The surface that this minibinder covers on its target, a bacterial GNAT family acetyltransferase, is made mostly of loops, with a short stretch of helix beside them. It mixes aromatic and aliphatic side chains with charged groups and exposed backbone. The binder, 81 residues long, lays its first two helices against it. All structures and effects on binding described here come from a structure prediction model, and none has been measured in the laboratory.

Target sequence: MNCEVNQTDTIWYSDNPNDMQLAVIHGYLTRSYWALGISDSLVEQSLKHSLCFGAFIGQQQIAFARVISDFSTFAYLADVFVLEGYRGLGISKQLIANILRHKNLQGLRRFMLCTSDAHGLYQQFGFTQAEQPQNLMALHRTTIYS

Starting binder: PSLAQRRRIILAISDEIFRFIKRNLERAKREGDAELDAKARELGKALTEGADYERLKRLIEEIGGEDARRVIAAVEELRAQ

This is the structural model for those sequences.
Amino acid sequence: MNCEVNQTDTIWYSDNPNDMQLAVIHGYLTRSYWALGISDSLVEQSLKHSLCFGAFIGQQQIAFARVISDFSTFAYLADVFVLEGYRGLGISKQLIANILRHKNLQGLRRFMLCTSDAHGLYQQFGFTQAEQPQNLMALHRTTIYS
Amino acid sequence: PSLAQRRRIILAISDEIFRFIKRNLERAKREGDAELDAKARELGKALTEGADYERLKRLIEEIGGEDARRVIAAVEELRAQ
């Protein structure tokens, strides 16, 4: 019987696409309320078109975020998660810090996100409610992965 | 139990509840049951947001039936480890 015991609990972070583990990322997103039922091929395509950030212990990915950006004027932060067994360790905060210091995400006019329950986290980094929220419009297909 | 074992138990509990949610979303779609659909989605949101077990249990019970009783029993067995 082979168990991963006595492994160090040192968390490391990466934005190298080769470190992202599709099975972990898809496995979480497909059961999340905002992407319920998303296919692994759609997740893979979204990663290819995003700047991806991860947190890891040993060879296991335990957290993720992705940024959609033209690297000059705009960014959108999407799909931030920490696996259920690894919450409460400051991992989300470190991911956001890594994102905001990333060399290709400097000087943007607007960096946006949506959150239902993490306003305090993002406020620590200077995010605020949009100044004119009524000016934001969406075409939202909530059942597209059904 | 080790830290690694506790993490596996937490993920196993989440997985049990997710499979229950998926079954009930599929049933709600087949039967055109909007109330069941809304309840299953509310449970899914609570699970993803890390709601405590007492809230998750109440939401499972509101869906009800033999399936709800089975998933509660399975989760409580996992929690007792």

At the start, binder helix 1 runs from the target's Glu84, Gly85 and Tyr86 to its Arg31 and Leu36. Helix 2 meets the target's Ser32, Tyr33 and Trp34, and also reaches Arg87, Ser116 and Asp117. Each trial edits the best design so far, called the parent, and is compared with it.

Trial 1 combines F18L in helix 1 with K45R in helix 2, and predicted affinity is lower. In the parent, binder Phe18 rests against target Arg31 and Leu36, while binder Lys45 lies along target Tyr33. The variant cannot be placed reliably on the target, so its contacts are unknown, and this trial alone cannot separate the edits. Neither is kept.

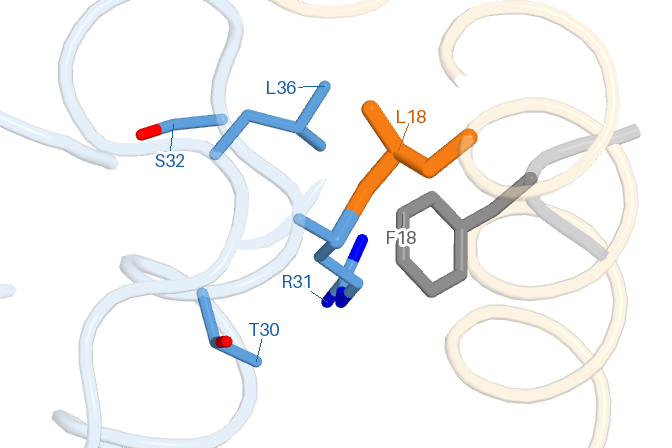
F18L beside target Thr30, Arg31, Ser32 and Leu36, with the old side chain in gray, the new one in orange and target residues in blue. Here and below, any dashes link polar atoms that lie close in one sampled model; some don't hold up in repeat predictions, and the text doesn't count them.

Trial 2 makes F18L alone, which is also predicted to bind worse. No dependable complex emerges, so this edit is enough to do harm. Leucine remains hydrophobic but lacks the broad, flat ring, which probably helps phenylalanine cover target Arg31 and Leu36 together.

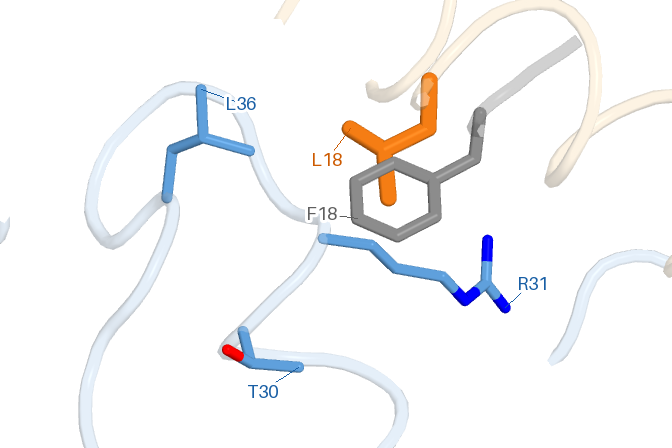
F18L with target Thr30, Arg31 and Leu36.

In trial 3, I10K gives a predicted loss. Binder Ile10, on helix 1, sits against target Glu84 and Gly85. A lysine near a glutamate might seem attractive, but the variant's placement is too uncertain to show any pairing. A compact, branched side chain may suit this loop better than a flexible one whose charge is costly to take out of water.

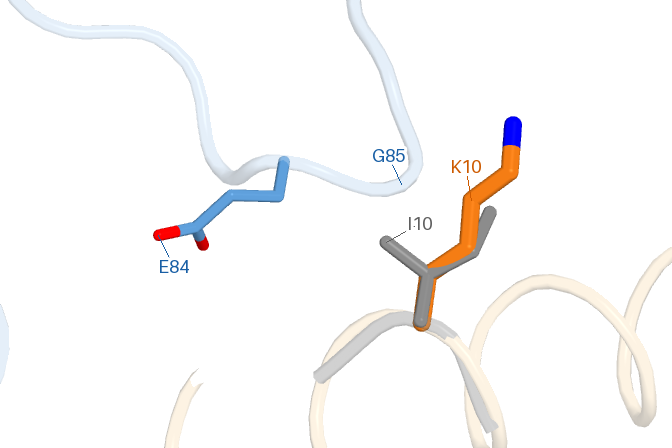
I10K next to target Glu84 and Gly85.

The edit in trial 4, S14K, is computed to be unfavorable. The parent's Ser14, a turn further along helix 1, hydrogen bonds to target Arg31 and Glu84. With lysine there, no clear binding arrangement is found. A small hydroxyl can serve both oppositely charged neighbors, whereas lysine may crowd the site and repel the arginine.

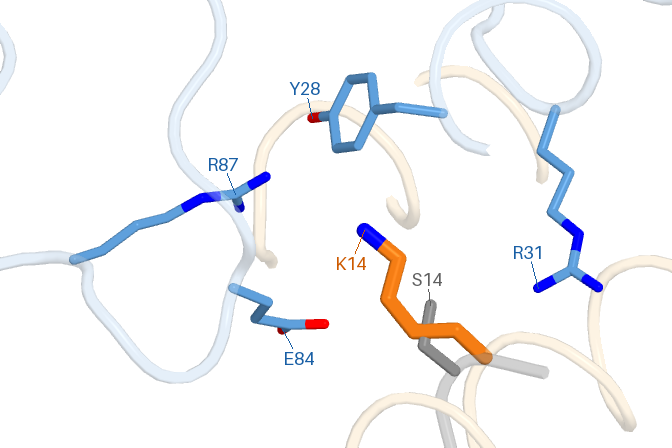
S14K among target Tyr28, Arg31, Glu84 and Arg87.

Trial 5 pairs R41Y and K45Q on helix 2, and the variant is predicted to bind worse. Binder Arg41 only grazes target Leu36, Thr143 and Ser146, while binder Lys45 leans on target Tyr33. Lysine's long chain and positive charge both suit an aromatic ring, so glutamine may be a poorer partner. With no trustworthy structure, however, either edit could be responsible.

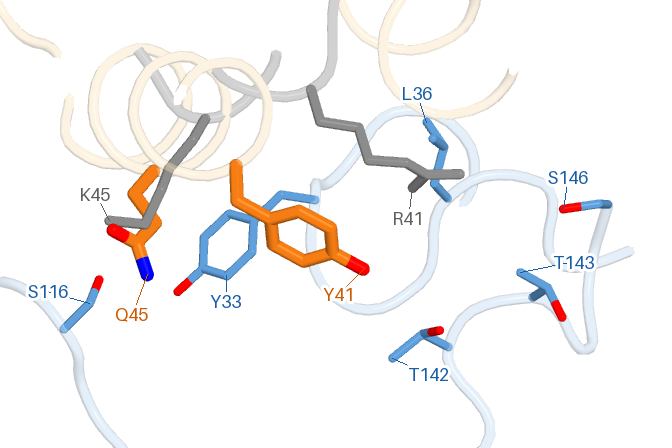
K45Q and R41Y with target Tyr33, Leu36, Ser116, Thr142, Thr143 and Ser146.

With L25E in trial 6, predicted affinity is lower. Leu25, on binder helix 1, makes a hydrophobic contact with target Leu36 in the parent. The variant has no well-defined position on the target, but a likely cause is that glutamate brings a charge to a nonpolar partner that cannot compensate it.

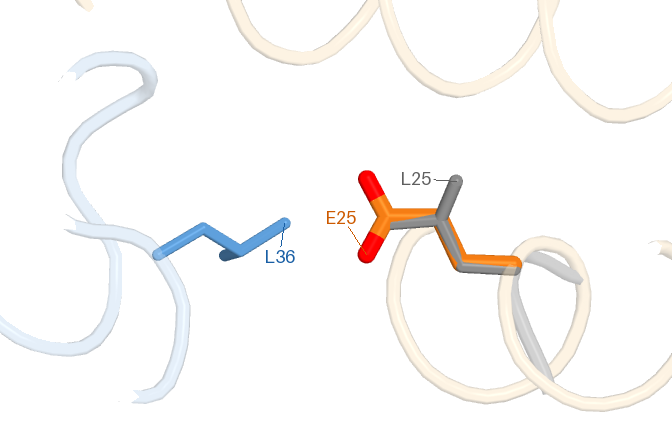
L25E near target Leu36, with the variant laid onto the parent's pose.

Trial 7 introduces R7Y, a predicted loss. Binder Arg7, early in helix 1, lies against target Gly85 and Tyr86 and hydrogen bonds to the Gly85 backbone. Where the tyrosine would sit is unresolved. Its rigid ring probably cannot reproduce the way arginine reaches along the loop and presents a donor to the backbone.

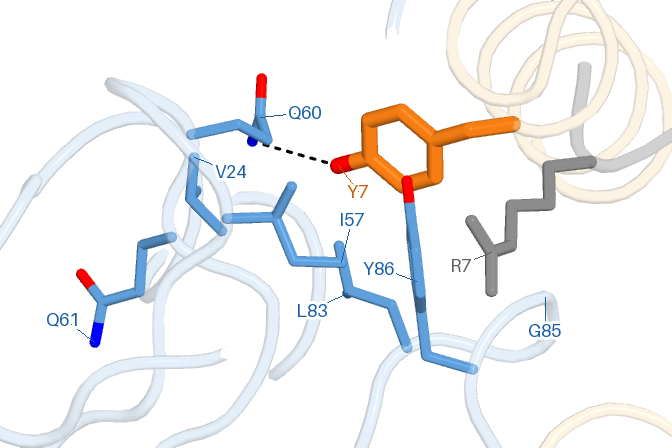
R7Y with nearby target residues, including Leu83, Gly85 and Tyr86.

R7K and L25K come together in trial 8 and are computed to be unfavorable. The first shortens the side chain that bonds to target Gly85, and the second puts a charge beside target Leu36. Either could weaken the interface, and the modelled complex is too uncertain to divide the blame.

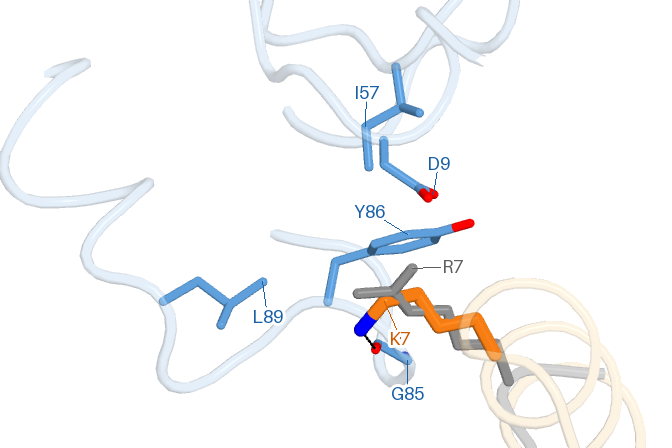
R7K with target Asp9, Ile57, Gly85, Tyr86 and Leu89.

Trial 9, G50L, is predicted to bind worse. Binder Gly50 lies in the loop after helix 2 and only brushes target Arg87, and the variant yields no reliable contacts, so contacts do not explain the result. Glycine permits backbone angles that other residues resist, and this loop may need them.

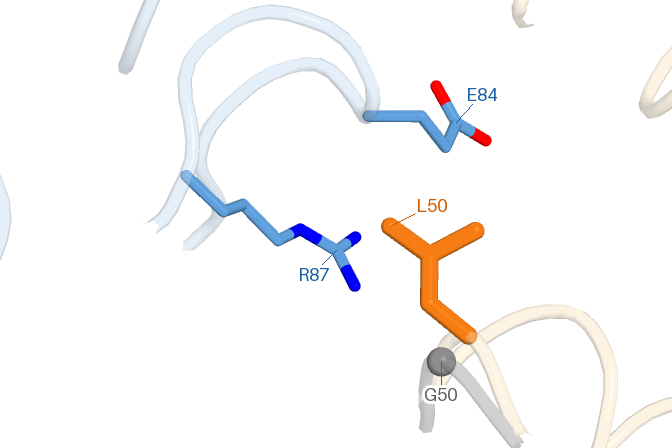
G50L near target Glu84 and Arg87.

In trial 10, K29R on helix 1 and R41E on helix 2 lower the predicted affinity. Both original residues are peripheral: binder Lys29 skims target Ser146, and binder Arg41 has only its glancing contacts. The variant does not settle convincingly on the target, and the cause is unclear. Both trials that replace Arg41 lose, but each carries another edit.

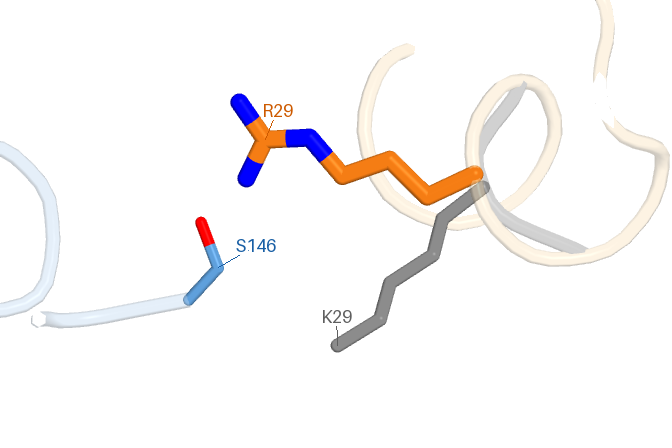
K29R near target Ser146, with the variant superimposed on the parent's pose.

Trial 11 makes T48A, and the result is a predicted loss. Thr48, on binder helix 2, nestles against target Ser32, Tyr33 and Trp34, while its backbone hydrogen bonds to target Arg87. Alanine removes a hydroxyl and a methyl group, probably leaving this spot underfilled, although the variant's binding geometry remains undetermined.

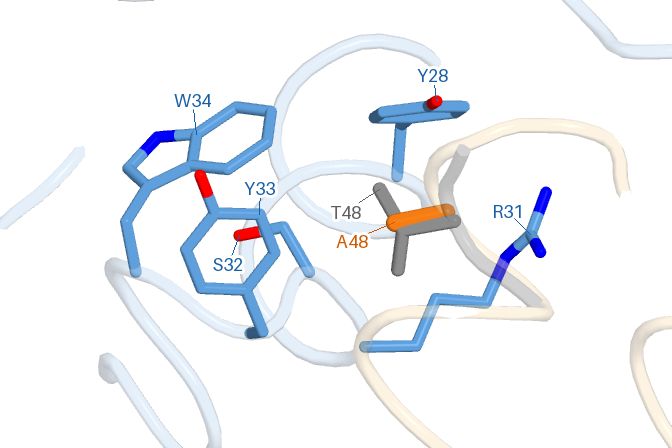
T48A with target Tyr28, Arg31, Ser32, Tyr33 and Trp34.

T48I, in trial 12, is likewise computed to be unfavorable, with no credible docking. Isoleucine keeps threonine's branching but replaces the hydroxyl with a larger nonpolar group. Since a smaller and a larger residue both lose, the site beside target Tyr33 seems to need threonine's size, its hydroxyl, or both.

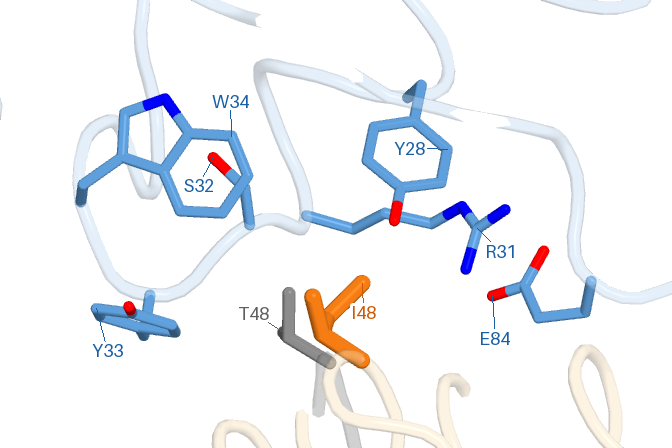
T48I with target Tyr28, Arg31, Ser32, Tyr33, Trp34 and Glu84.

Trial 13 tests S14P, and predicted affinity is lower. Proline lacks the hydroxyl that bonds to target Arg31 and Glu84, and it tends to distort a helix. The prediction is too unsure to show either effect, but loss of the hydroxyl is common to this edit and S14K. The starting design is still the parent.

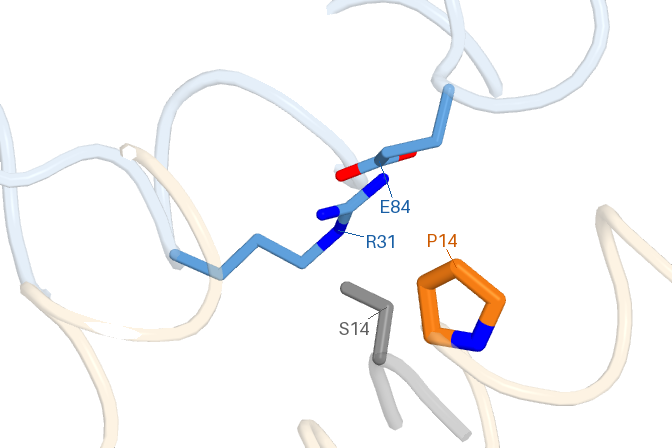
S14P beside target Arg31 and Glu84.

Trial 14 makes E49L on helix 2, a predicted gain. Binder Glu49 hydrogen bonds to target Ser116 but also sits close to the like charge of target Asp117. Leucine gives up that bond, stays against Asp117 and adds contact with target Tyr33. Relief of repulsion and the new nonpolar packing probably outweigh the lost bond, even though binder Leu25 also loses its contact with target Leu36. E49L is carried forward.

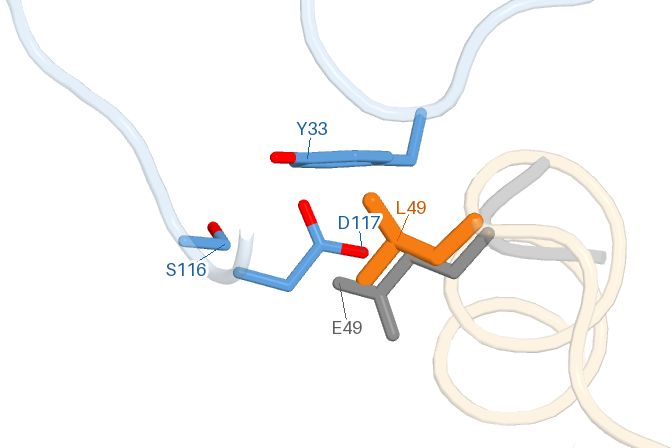
E49L with target Tyr33, Ser116 and Asp117.

In trial 15, R7K alone is predicted to bind worse than this new parent. Lysine still rests on target Gly85 and Tyr86, but the hydrogen bond to the Gly85 backbone is gone. Binder Leu25 regains target Leu36 without making up the difference. Because the positive charge is preserved, the result points to the reach and hydrogen bonding of arginine's guanidinium group, which tyrosine also lacks. Arg7 stays.

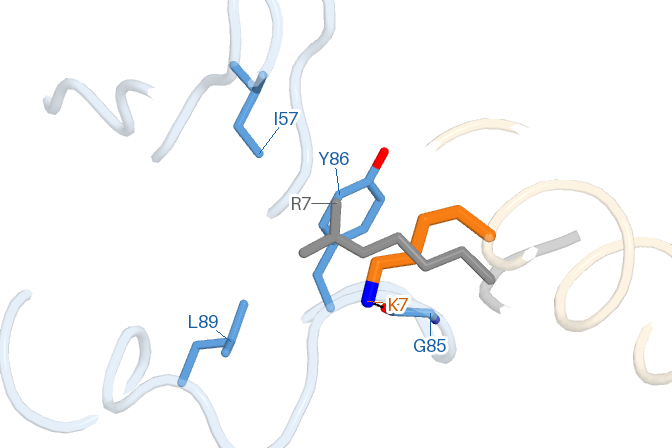
R7K beside target Ile57, Gly85, Tyr86 and Leu89.

Trial 16 combines A4E and L11A on helix 1, and predicted affinity is higher. Binder position 4 has no consistent target contact before or after, while binder Leu11 touches target Glu84 and the alanine no longer does so steadily. The contacts offer no clear explanation. Removing bulk beside a charged residue could help, as could a glutamate near the helix's amino end, but neither edit is isolated. Both enter the parent.

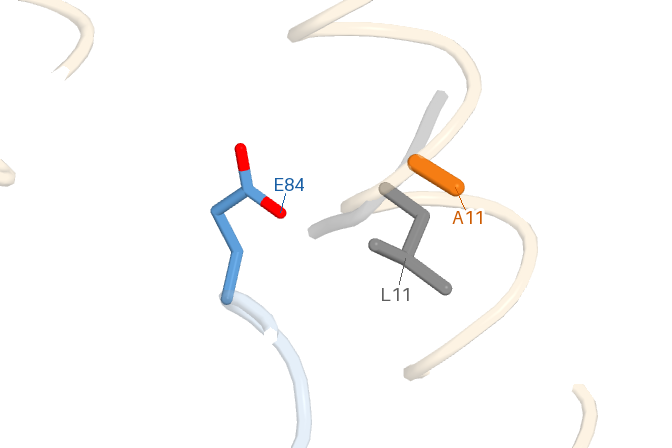
L11A next to target Glu84.

Trial 17 applies T48I to the current parent and gives a large predicted loss. Here binder Thr48 still fits against target Ser32, Tyr33 and Trp34, and it hydrogen bonds to the Tyr33 backbone. An isoleucine side chain cannot make that bond, and the variant again has no reliable placement. This strengthens the inference that the hydroxyl matters, and threonine is retained.

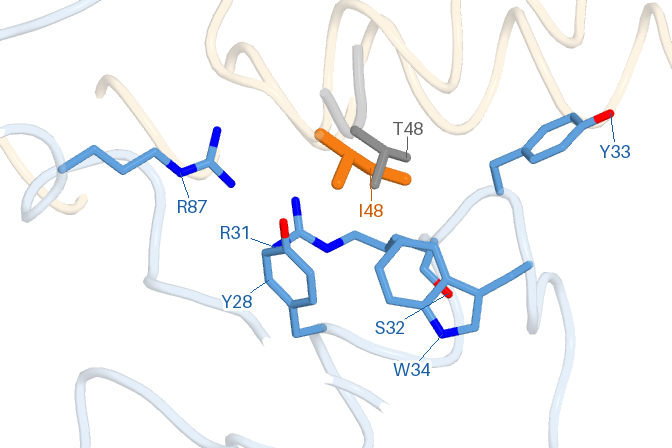
T48I among target Tyr28, Arg31, Ser32, Tyr33, Trp34 and Arg87.

With G44L in trial 18, the design is predicted to bind far better. Gly44, on binder helix 2, hardly reaches target Tyr33, whereas leucine fits against target Ser32, Tyr33 and Leu36. It probably fills an empty space and buries nonpolar surface on both proteins. Leucine also favors a helix much more than glycine does, which may steady this part of the binder. The edit is kept.

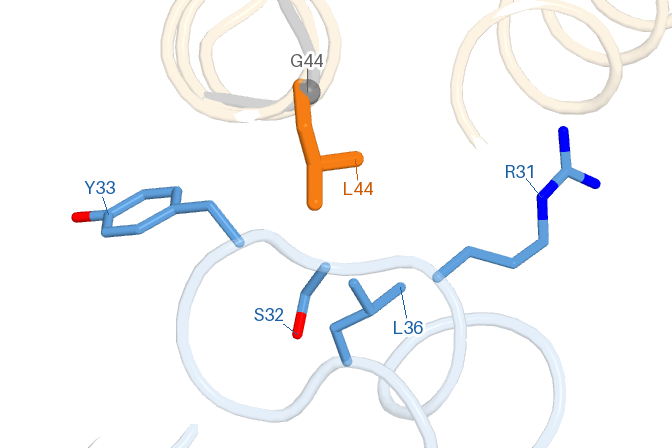
G44L with target Arg31, Ser32, Tyr33 and Leu36.

The best design overall is the product of trial 18, carrying A4E, L11A, G44L and E49L. Its predicted affinity is far higher than that of the start, and its interface is modelled with confidence.

Final binder: PSLEQRRRIIAAISDEIFRFIKRNLERAKREGDAELDAKARELLKALTLGADYERLKRLIEEIGGEDARRVIAAVEELRAQ

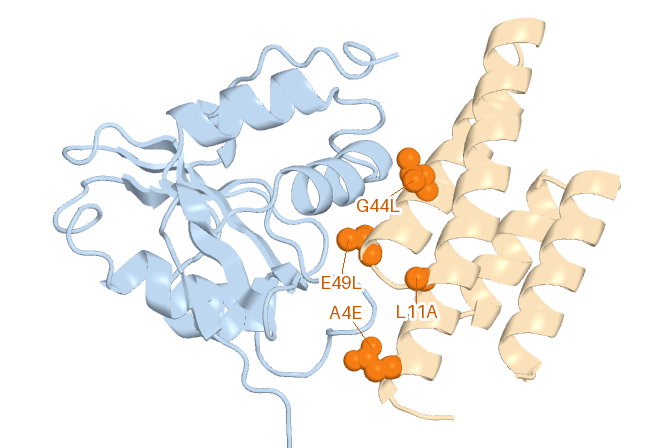
The whole final complex, with the target in pale blue, the binder in pale orange and the side chains that differ from the start as orange spheres.

The predictions favor a binder whose helix 2 packs closely around target Tyr33, using Leu44, Lys45, Thr48 and Leu49. Binder position 44 benefits from a hydrophobic side chain large enough to reach target Leu36 as well. Position 49 does better with leucine than with an acid beside target Asp117. Position 48 prefers threonine, which can both pack and bond to the target backbone, over alanine or isoleucine. The case for lysine at binder position 45 is less certain, since it is only replaced alongside other edits.

On helix 1, the predictions favor arginine at position 7 for the backbone of target Gly85, isoleucine at 10 against target Glu84 and Gly85, and an aromatic ring at 18 over target Arg31 and Leu36. Binder Asp15 forms a salt bridge with target Arg31 in the final complex, though no trial tests it. Binder Ser14 and Leu25 are no longer among the main contacts, but the replacements tried in the starting design give predicted losses. The changes to avoid are lysine at binder positions 7, 10 or 14, tyrosine at 7, proline at 14, leucine in place of Phe18 or the loop's Gly50, and an acid at 25. Overall, the predictions favor adding nonpolar packing around the target's Tyr33 loop while keeping the hydrogen bonds that binder Arg7 and Thr48 make to the target backbone.